Substitutions in an antibody Fv directed at a DUF6314 protein

The site on the DUF6314 domain-containing protein from Limosilactobacillus fermentum poses a problem of mixed chemistry. Its strands and loops set aromatic and aliphatic side chains beside charges of both signs, so a binder must cover nonpolar surface without stranding polar groups. The structures here are predicted, and every statement about binding is deduced from them without any measurement.

The target sequence is MKLYDYFLGDWQLTGTSRILTGHATTMHGTWRFSPLSPDSLLLTENGEMIMGKTAAPLSFWREYRYQFAGDRVLVYFHDQPSGNYELYQAYRLDENGHLLVPDNTYLCALDTYDARFELDNAHFAQHTWVNGPQKDYRLDKELQRI

The starting Fv is VH: QVQLQESGPGLVKPSETLSLTCTVSGFSVNRNYWHWVRQAPGKGLEWLGVILAITLRYYNTPFTSRLTISVDTSKNQFSLKLSSVTAADTAVYYCARLLDDALDHWGQGTLVTVSS VL: EIVLTQSPDFQSVTPKEKVTITCRASQSPGTNLHWYQQKPDQSPKLLIKHATTLESGIPSRFSGSGSGTDFTLTINSLEAEDAATYYCQQGLDDLVTFGQGTKLEIK

Structure prediction before any mutation:
Amino acid sequence: MKLYDYFLGDWQLTGTSRILTGHATTMHGTWRFSPLSPDSLLLTENGEMIMGKTAAPLSFWREYRYQFAGDRVLVYFHDQPSGNYELYQAYRLDENGHLLVPDNTYLCALDTYDARFELDNAHFAQHTWVNGPQKDYRLDKELQRI
Amino acid sequence: QVQLQESGPGLVKPSETLSLTCTVSGFSVNRNYWHWVRQAPGKGLEWLGVILAITLRYYNTPFTSRLTISVDTSKNQFSLKLSSVTAADTAVYYCARLLDDALDHWGQGTLVTVSS
Amino acid sequence: EIVLTQSPDFQSVTPKEKVTITCRASQSPGTNLHWYQQKPDQSPKLLIKHATTLESGIPSRFSGSGSGTDFTLTINSLEAEDAATYYCQQGLDDLVTFGQGTKLEIK
């Protein structure tokens, strides 16, 4: 499996988050992987997040650069205004071709972000653990190829 | 010492775009959580939005269609744009850093008046 | 959305008096509840973080307490310089809400 070809294209996003106070957060949107170079894709994530049942939605977006090298994916923050790239996490595909397992964690302020992917044919999940002095939750995203 | 300083025009005409910049000193704009908060004269604090490091941006719902928050890491700055302003957008605007769930550093604030 | 409701909106106070300000949350923020002081024409200043932890440089006459949905800021011996507006805030998942504010004035 070539990871570049696997990710390339459009994916429907749904997701949930569980936080310590029992609040449920849901999200929906799109992940769009578009060519950036022969071995990299630009991920553009756009969506809405709903906190609880009665809260007004919050819109969100972000961009990443996915750099591919064999069984590895290096994910960088892509900041359009500056053009700077900073490594978020580097992943390696497991021997069965089903998991992208991270080599590192990412530190923002006092919080550790740690994501991994579970890959299937036309669907993948990304699970992110966020852990810090006041954070202990999981962000679960499901991506379905459009 | 971490210091935040807002800058931008103090007067904006209705229907135009309010544009402010926060300059961060003593700490990197990377790998932190940056917020914009405003306060209309005589009123309470109103949260506008956040940048999580250099990645994810959240906007308070009333501002979703009008608000853009961005980062310039080369200048160690982050910025606010609020389009289609009215007199209701007249306020003191603050930038702030969130650390450990609290806003531990605030800029001095800058008054922006929307007047025809 | 967690709504924070402060009481009272306004209080006229005497120096040396013990003053209490309450903040009630519509849902528990855990210990994610913080207090700010804002003097006229100044930016807000963090006083207390995580309900009870006094921020560095803040006088010991300030204290915070509470849990669940009910939180209290206490000024044990009010000084004239404490005349200000006080806000509670929660920031779960880096999403911020403020209480409406409590204004203290000196009699």

Numbering is sequential along each chain. Binder residues carry VH or VL, and unprefixed residues belong to the target. Each trial is compared with the working design, the best so far.

The first trial, VH N30R, replaces a CDR-H1 asparagine that only grazes E86. Predicted binding is essentially unchanged, and the starting Fv stays. The arginine rests against E86 without forming a salt bridge, which may be why its charge adds little.

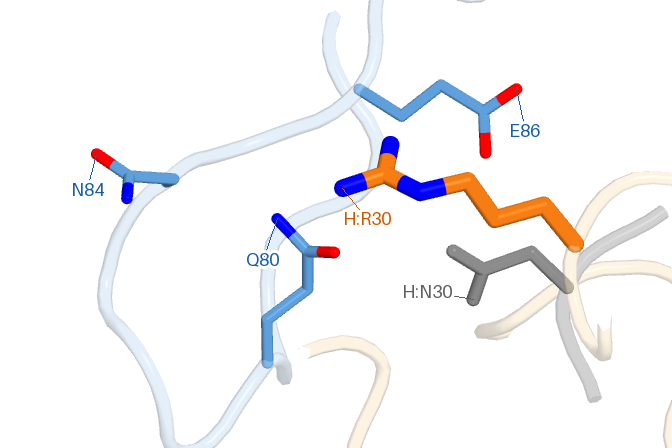
VH N30R is shown with the old side chain in gray, the new in orange, and target Q80, N84 and E86 in blue. Each close-up shows one of several predicted models, with close polar atoms joined by dashes; the text counts only contacts that most of the models share.

VH T55S removes a methyl group from a CDR-H2 threonine lying against F77. The predicted effect is neutral, so threonine remains. Serine still meets F77, suggesting that the methyl is dispensable, and new contacts from VH I54 to Y64, Y88 and Y113 bring no net gain.

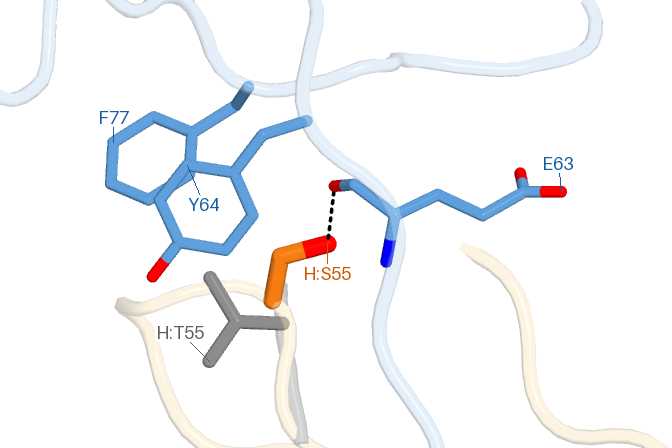
VH T55S is shown with target E63, Y64 and F77.

In CDR-L3, VL D93F replaces an aspartate in contact with I19. The substitution is predicted to boost binding and enters the working design. The ring lies against S17, I19, H23, T25 and Y137, and backbone hydrogen bonds appear from VH Y59 to S59 and from VL S28 to H23. A broad aromatic face probably covers these strands better than a carboxylate, which is costly to strip of water.

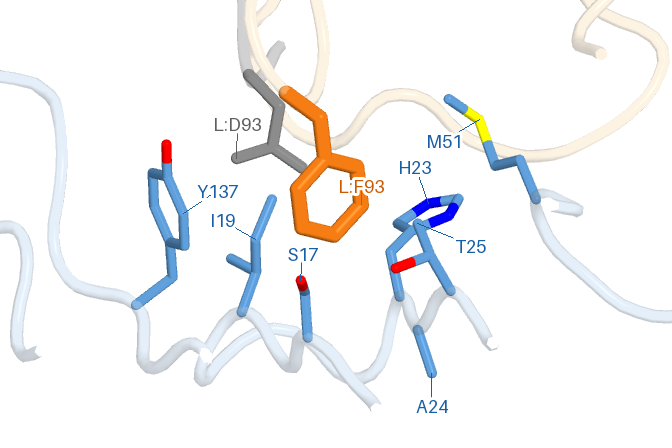
VL D93F is shown with target S17, I19, H23, T25 and Y137.

VL F93I exchanges that ring, spread over I19 and its neighbors, for a branched aliphatic group. Predicted binding is reduced, and phenylalanine is kept. Isoleucine merely brushes M51, and the salt bridge from VL D94 to K135 is lost. Hydrophobicity alone seems insufficient without the ring's reach and flat shape.

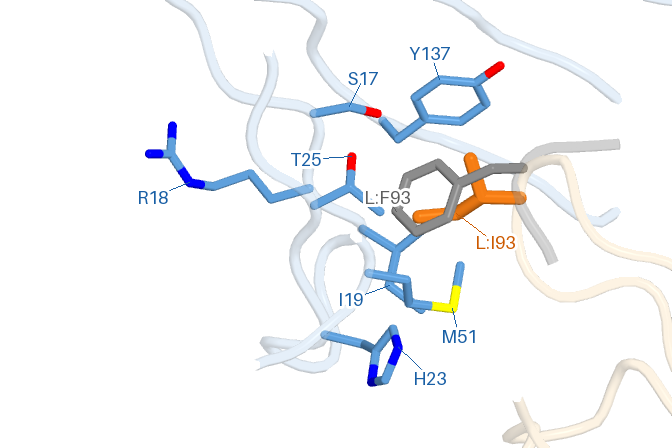
VL F93I is shown with target I19, H23, T25, M51 and Y137.

VH N30E alters an asparagine that now hydrogen-bonds to E86. The predicted effect is negative, and the substitution is dropped. Glutamate brings its carboxylate close to that of E86, likely trading a favorable bond for repulsion.

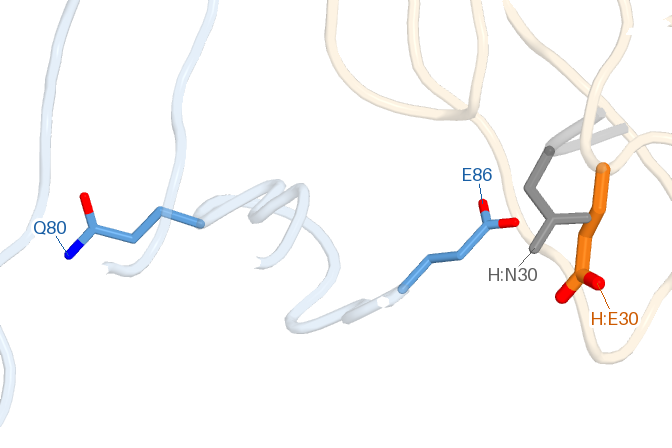
VH N30E is shown with target Q80 and E86.

VL L95V shortens a CDR-L3 leucine nestled against M49, M51 and L58. Predicted binding is about the same, and leucine stays. Valine gives up M49 but holds M51 and L58, apparently enough for this nonpolar patch.

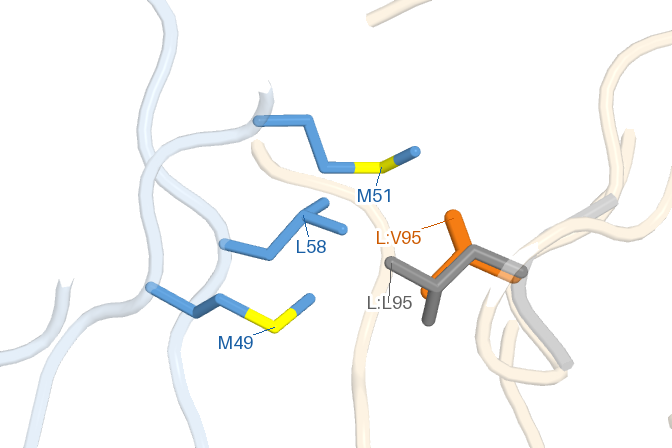
VL L95V is shown with target M49, M51 and L58.

VH N30R is next tried alongside VL F93, again replacing the asparagine hydrogen-bonded to E86. Predicted binding is improved, and the substitution is carried forward. Arginine forms salt bridges with D79 and E86, while VH T73 gains a hydrogen bond to D79. Charge complementarity is the likely reason, consistent with the glutamate result and with the neutral first trial, where these bridges are absent. The contacts do not show why they form only in this background.

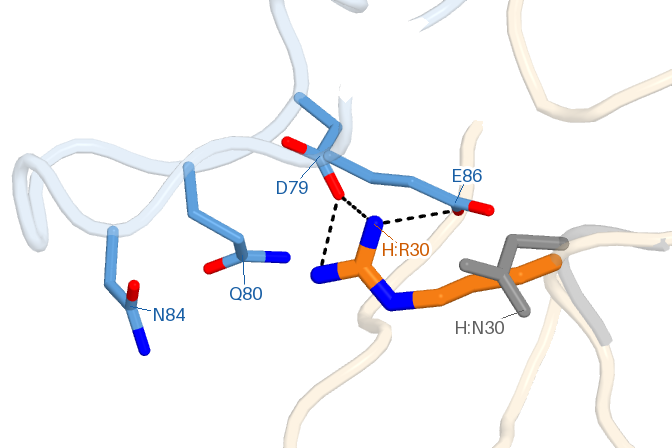
VH N30R is shown with target D79, Q80, N84 and E86.

VH R57K changes a CDR-H2 arginine that lies against W61 and pairs with its backbone. The substitution is predicted to diminish binding sharply, so arginine is retained. Lysine keeps both interactions, leaving the loss unexplained by the contacts. The flat guanidinium may suit the indole ring better than an amine does.

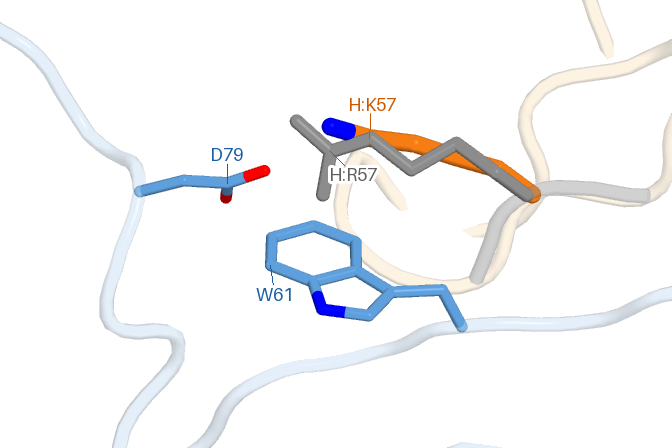
VH R57K is shown with target W61 and D79.

In CDR-H3, VH L99D replaces a leucine resting on L110. The predicted effect is strongly negative, and leucine remains. Aspartate loses L110 and only skims A109, while contacts from VH Y33 to Y113 and from VH D100 to Q134 lapse. A charged group is probably a poor partner for this hydrophobic stretch of loop.

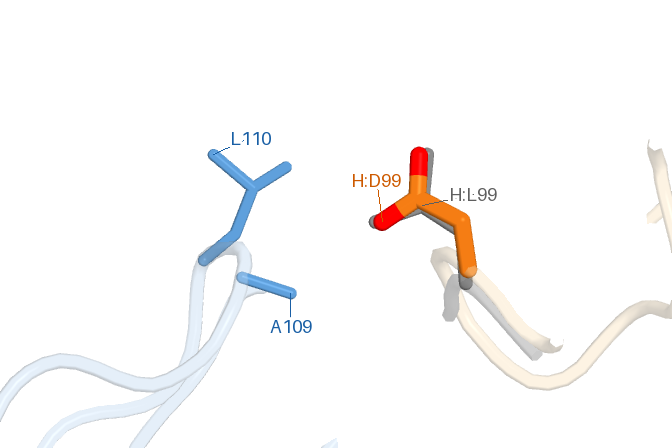
VH L99D is shown with target A109 and L110.

VH R31F replaces a CDR-H1 arginine that forms a salt bridge with E86, leans on Y106 and hydrogen-bonds to the backbone of L107 and A109. Predicted binding is greatly reduced, and the working design stands. The variant cannot be placed reliably on the target, so its contacts are unknown. Loss of the charge and side-chain hydrogen bonding is a plausible cause.

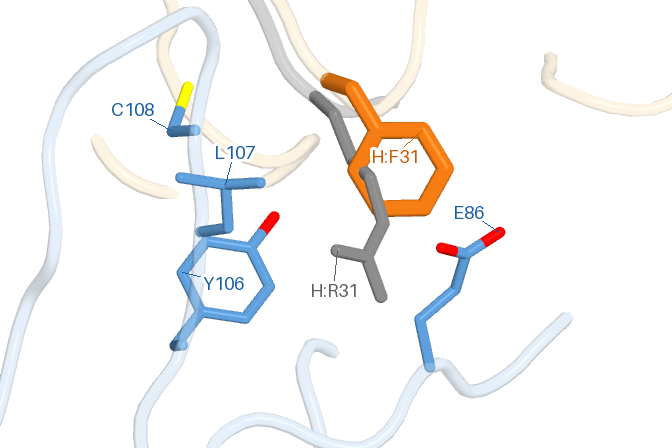
VH R31F is shown with target E86, Y106, L107 and C108.

VH R57S puts a small polar residue in place of the arginine lying against W61. This is predicted to impair binding severely and is not kept. The backbone hydrogen bond survives, but packing against W61 disappears. Together with the lysine result, this suggests that neither backbone pairing nor positive charge makes up for arginine's particular shape.

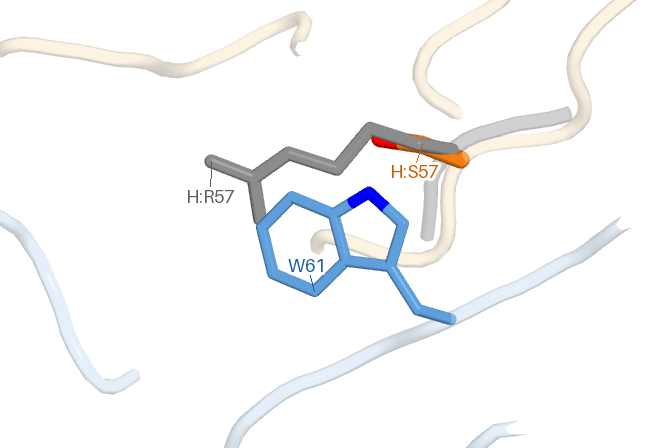
VH R57S is shown with target W61.

VH A53G deletes a CDR-H2 methyl group that touches F77. Predicted binding is much reduced, so alanine stays. Glycine makes only glancing contact with Y106 and C108, and the links from VH R30 to D79, VH R31 to L107 and VH Y33 to Y113 are lost. The methyl may both fill space and steady the neighboring loops.

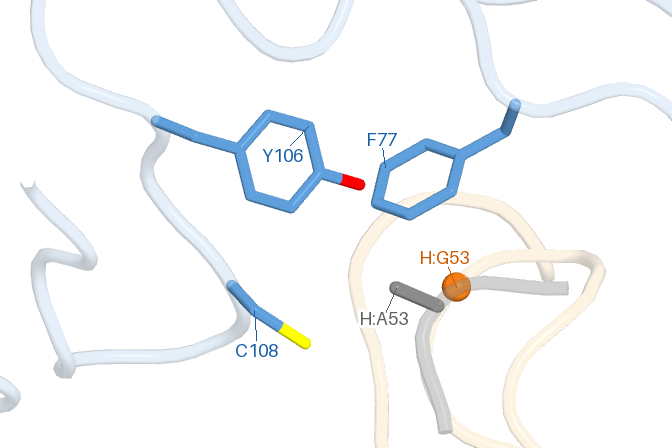
VH A53G is shown with target F77, Y106 and C108.

VH R31W sets an indole where arginine engages E86, Y106, L107 and A109. The predicted effect is large and negative, and arginine is kept. As with phenylalanine, no dependable arrangement of the complex emerges. Even an aromatic group with a hydrogen-bond donor appears unable to replace the charged side chain.

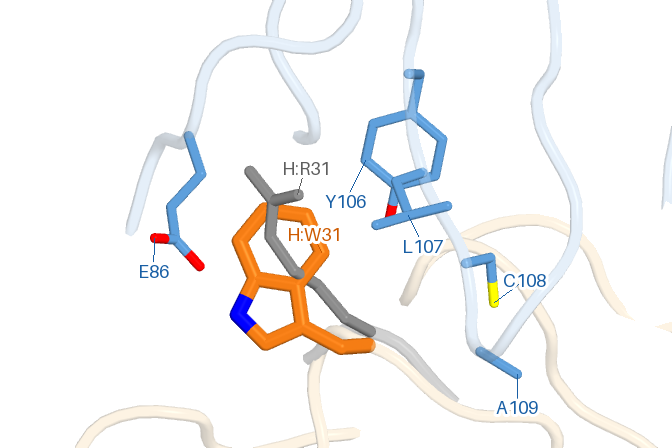
VH R31W is shown with target E86, Y106, L107, C108 and A109.

VH L52I moves the branch point of a CDR-H2 leucine that has no consistent contact with the target. The substitution is predicted to improve binding and joins the working design. Isoleucine only grazes C108 and Y113, but VH Y33 gains a hydrogen bond to K135, and VL F93 adds S17 and A24. The benefit may be indirect, with the β-branched residue adjusting how the loops sit.

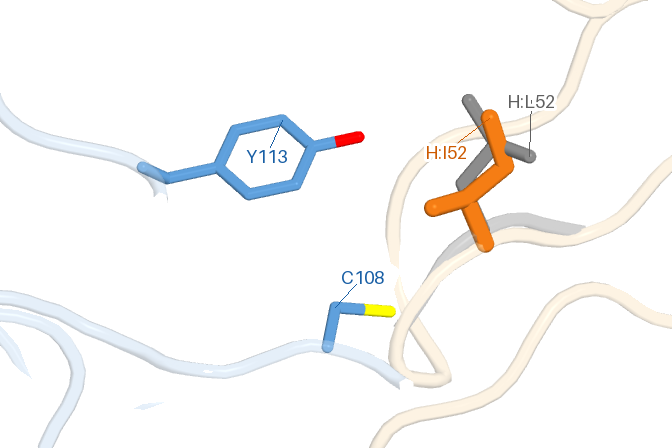
VH L52I is shown with target C108 and Y113.

VH N32Q lengthens a CDR-H1 asparagine in marginal contact with C108 and A109. Predicted binding is effectively unchanged, and asparagine remains. Glutamine is just as peripheral, which may explain the tolerance, and gains elsewhere, including a salt bridge from VH D101 to K135, yield no clear advantage.

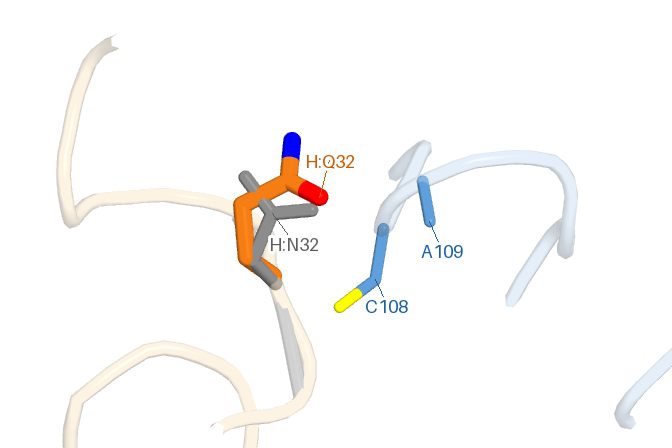
VH N32Q is shown with target C108 and A109.

The best design overall carries VH N30R/L52I and VL D93F, and its predicted binding is greatly improved over the start. Its sequence is VH: QVQLQESGPGLVKPSETLSLTCTVSGFSVRRNYWHWVRQAPGKGLEWLGVIIAITLRYYNTPFTSRLTISVDTSKNQFSLKLSSVTAADTAVYYCARLLDDALDHWGQGTLVTVSS VL: EIVLTQSPDFQSVTPKEKVTITCRASQSPGTNLHWYQQKPDQSPKLLIKHATTLESGIPSRFSGSGSGTDFTLTINSLEAEDAATYYCQQGLFDLVTFGQGTKLEIK

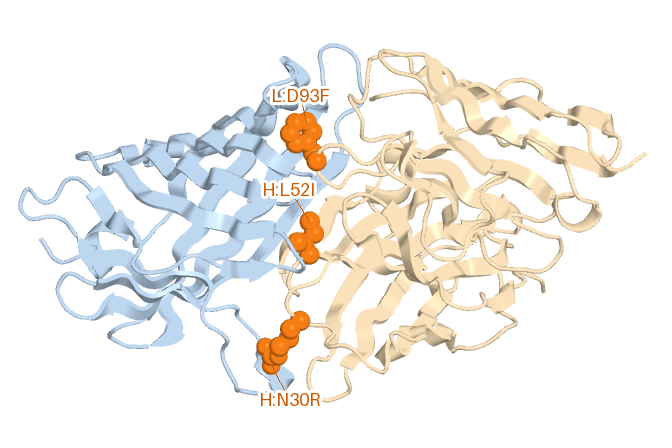
The final complex is shown with the target in pale blue, the binder in pale orange, and side chains that differ from the start as orange spheres.

The predictions favor a binder that meets the acidic D79 and E86 with arginine at VH 31 and, in a suitable background, at VH 30. They also favor arginine at VH 57 against W61, alanine at VH 53 against F77, leucine at VH 99 against L110, phenylalanine at VL 93 across the strands around I19, and isoleucine in a supporting role at VH 52. Conservative substitutions at VH 32, VH 55 and VL 95 make little predicted difference. The choices to avoid, all predicted to impair binding, are acidic residues at VH 30 or VH 99, aromatics at VH 31, lysine or serine at VH 57, glycine at VH 53, and aspartate or isoleucine at VL 93.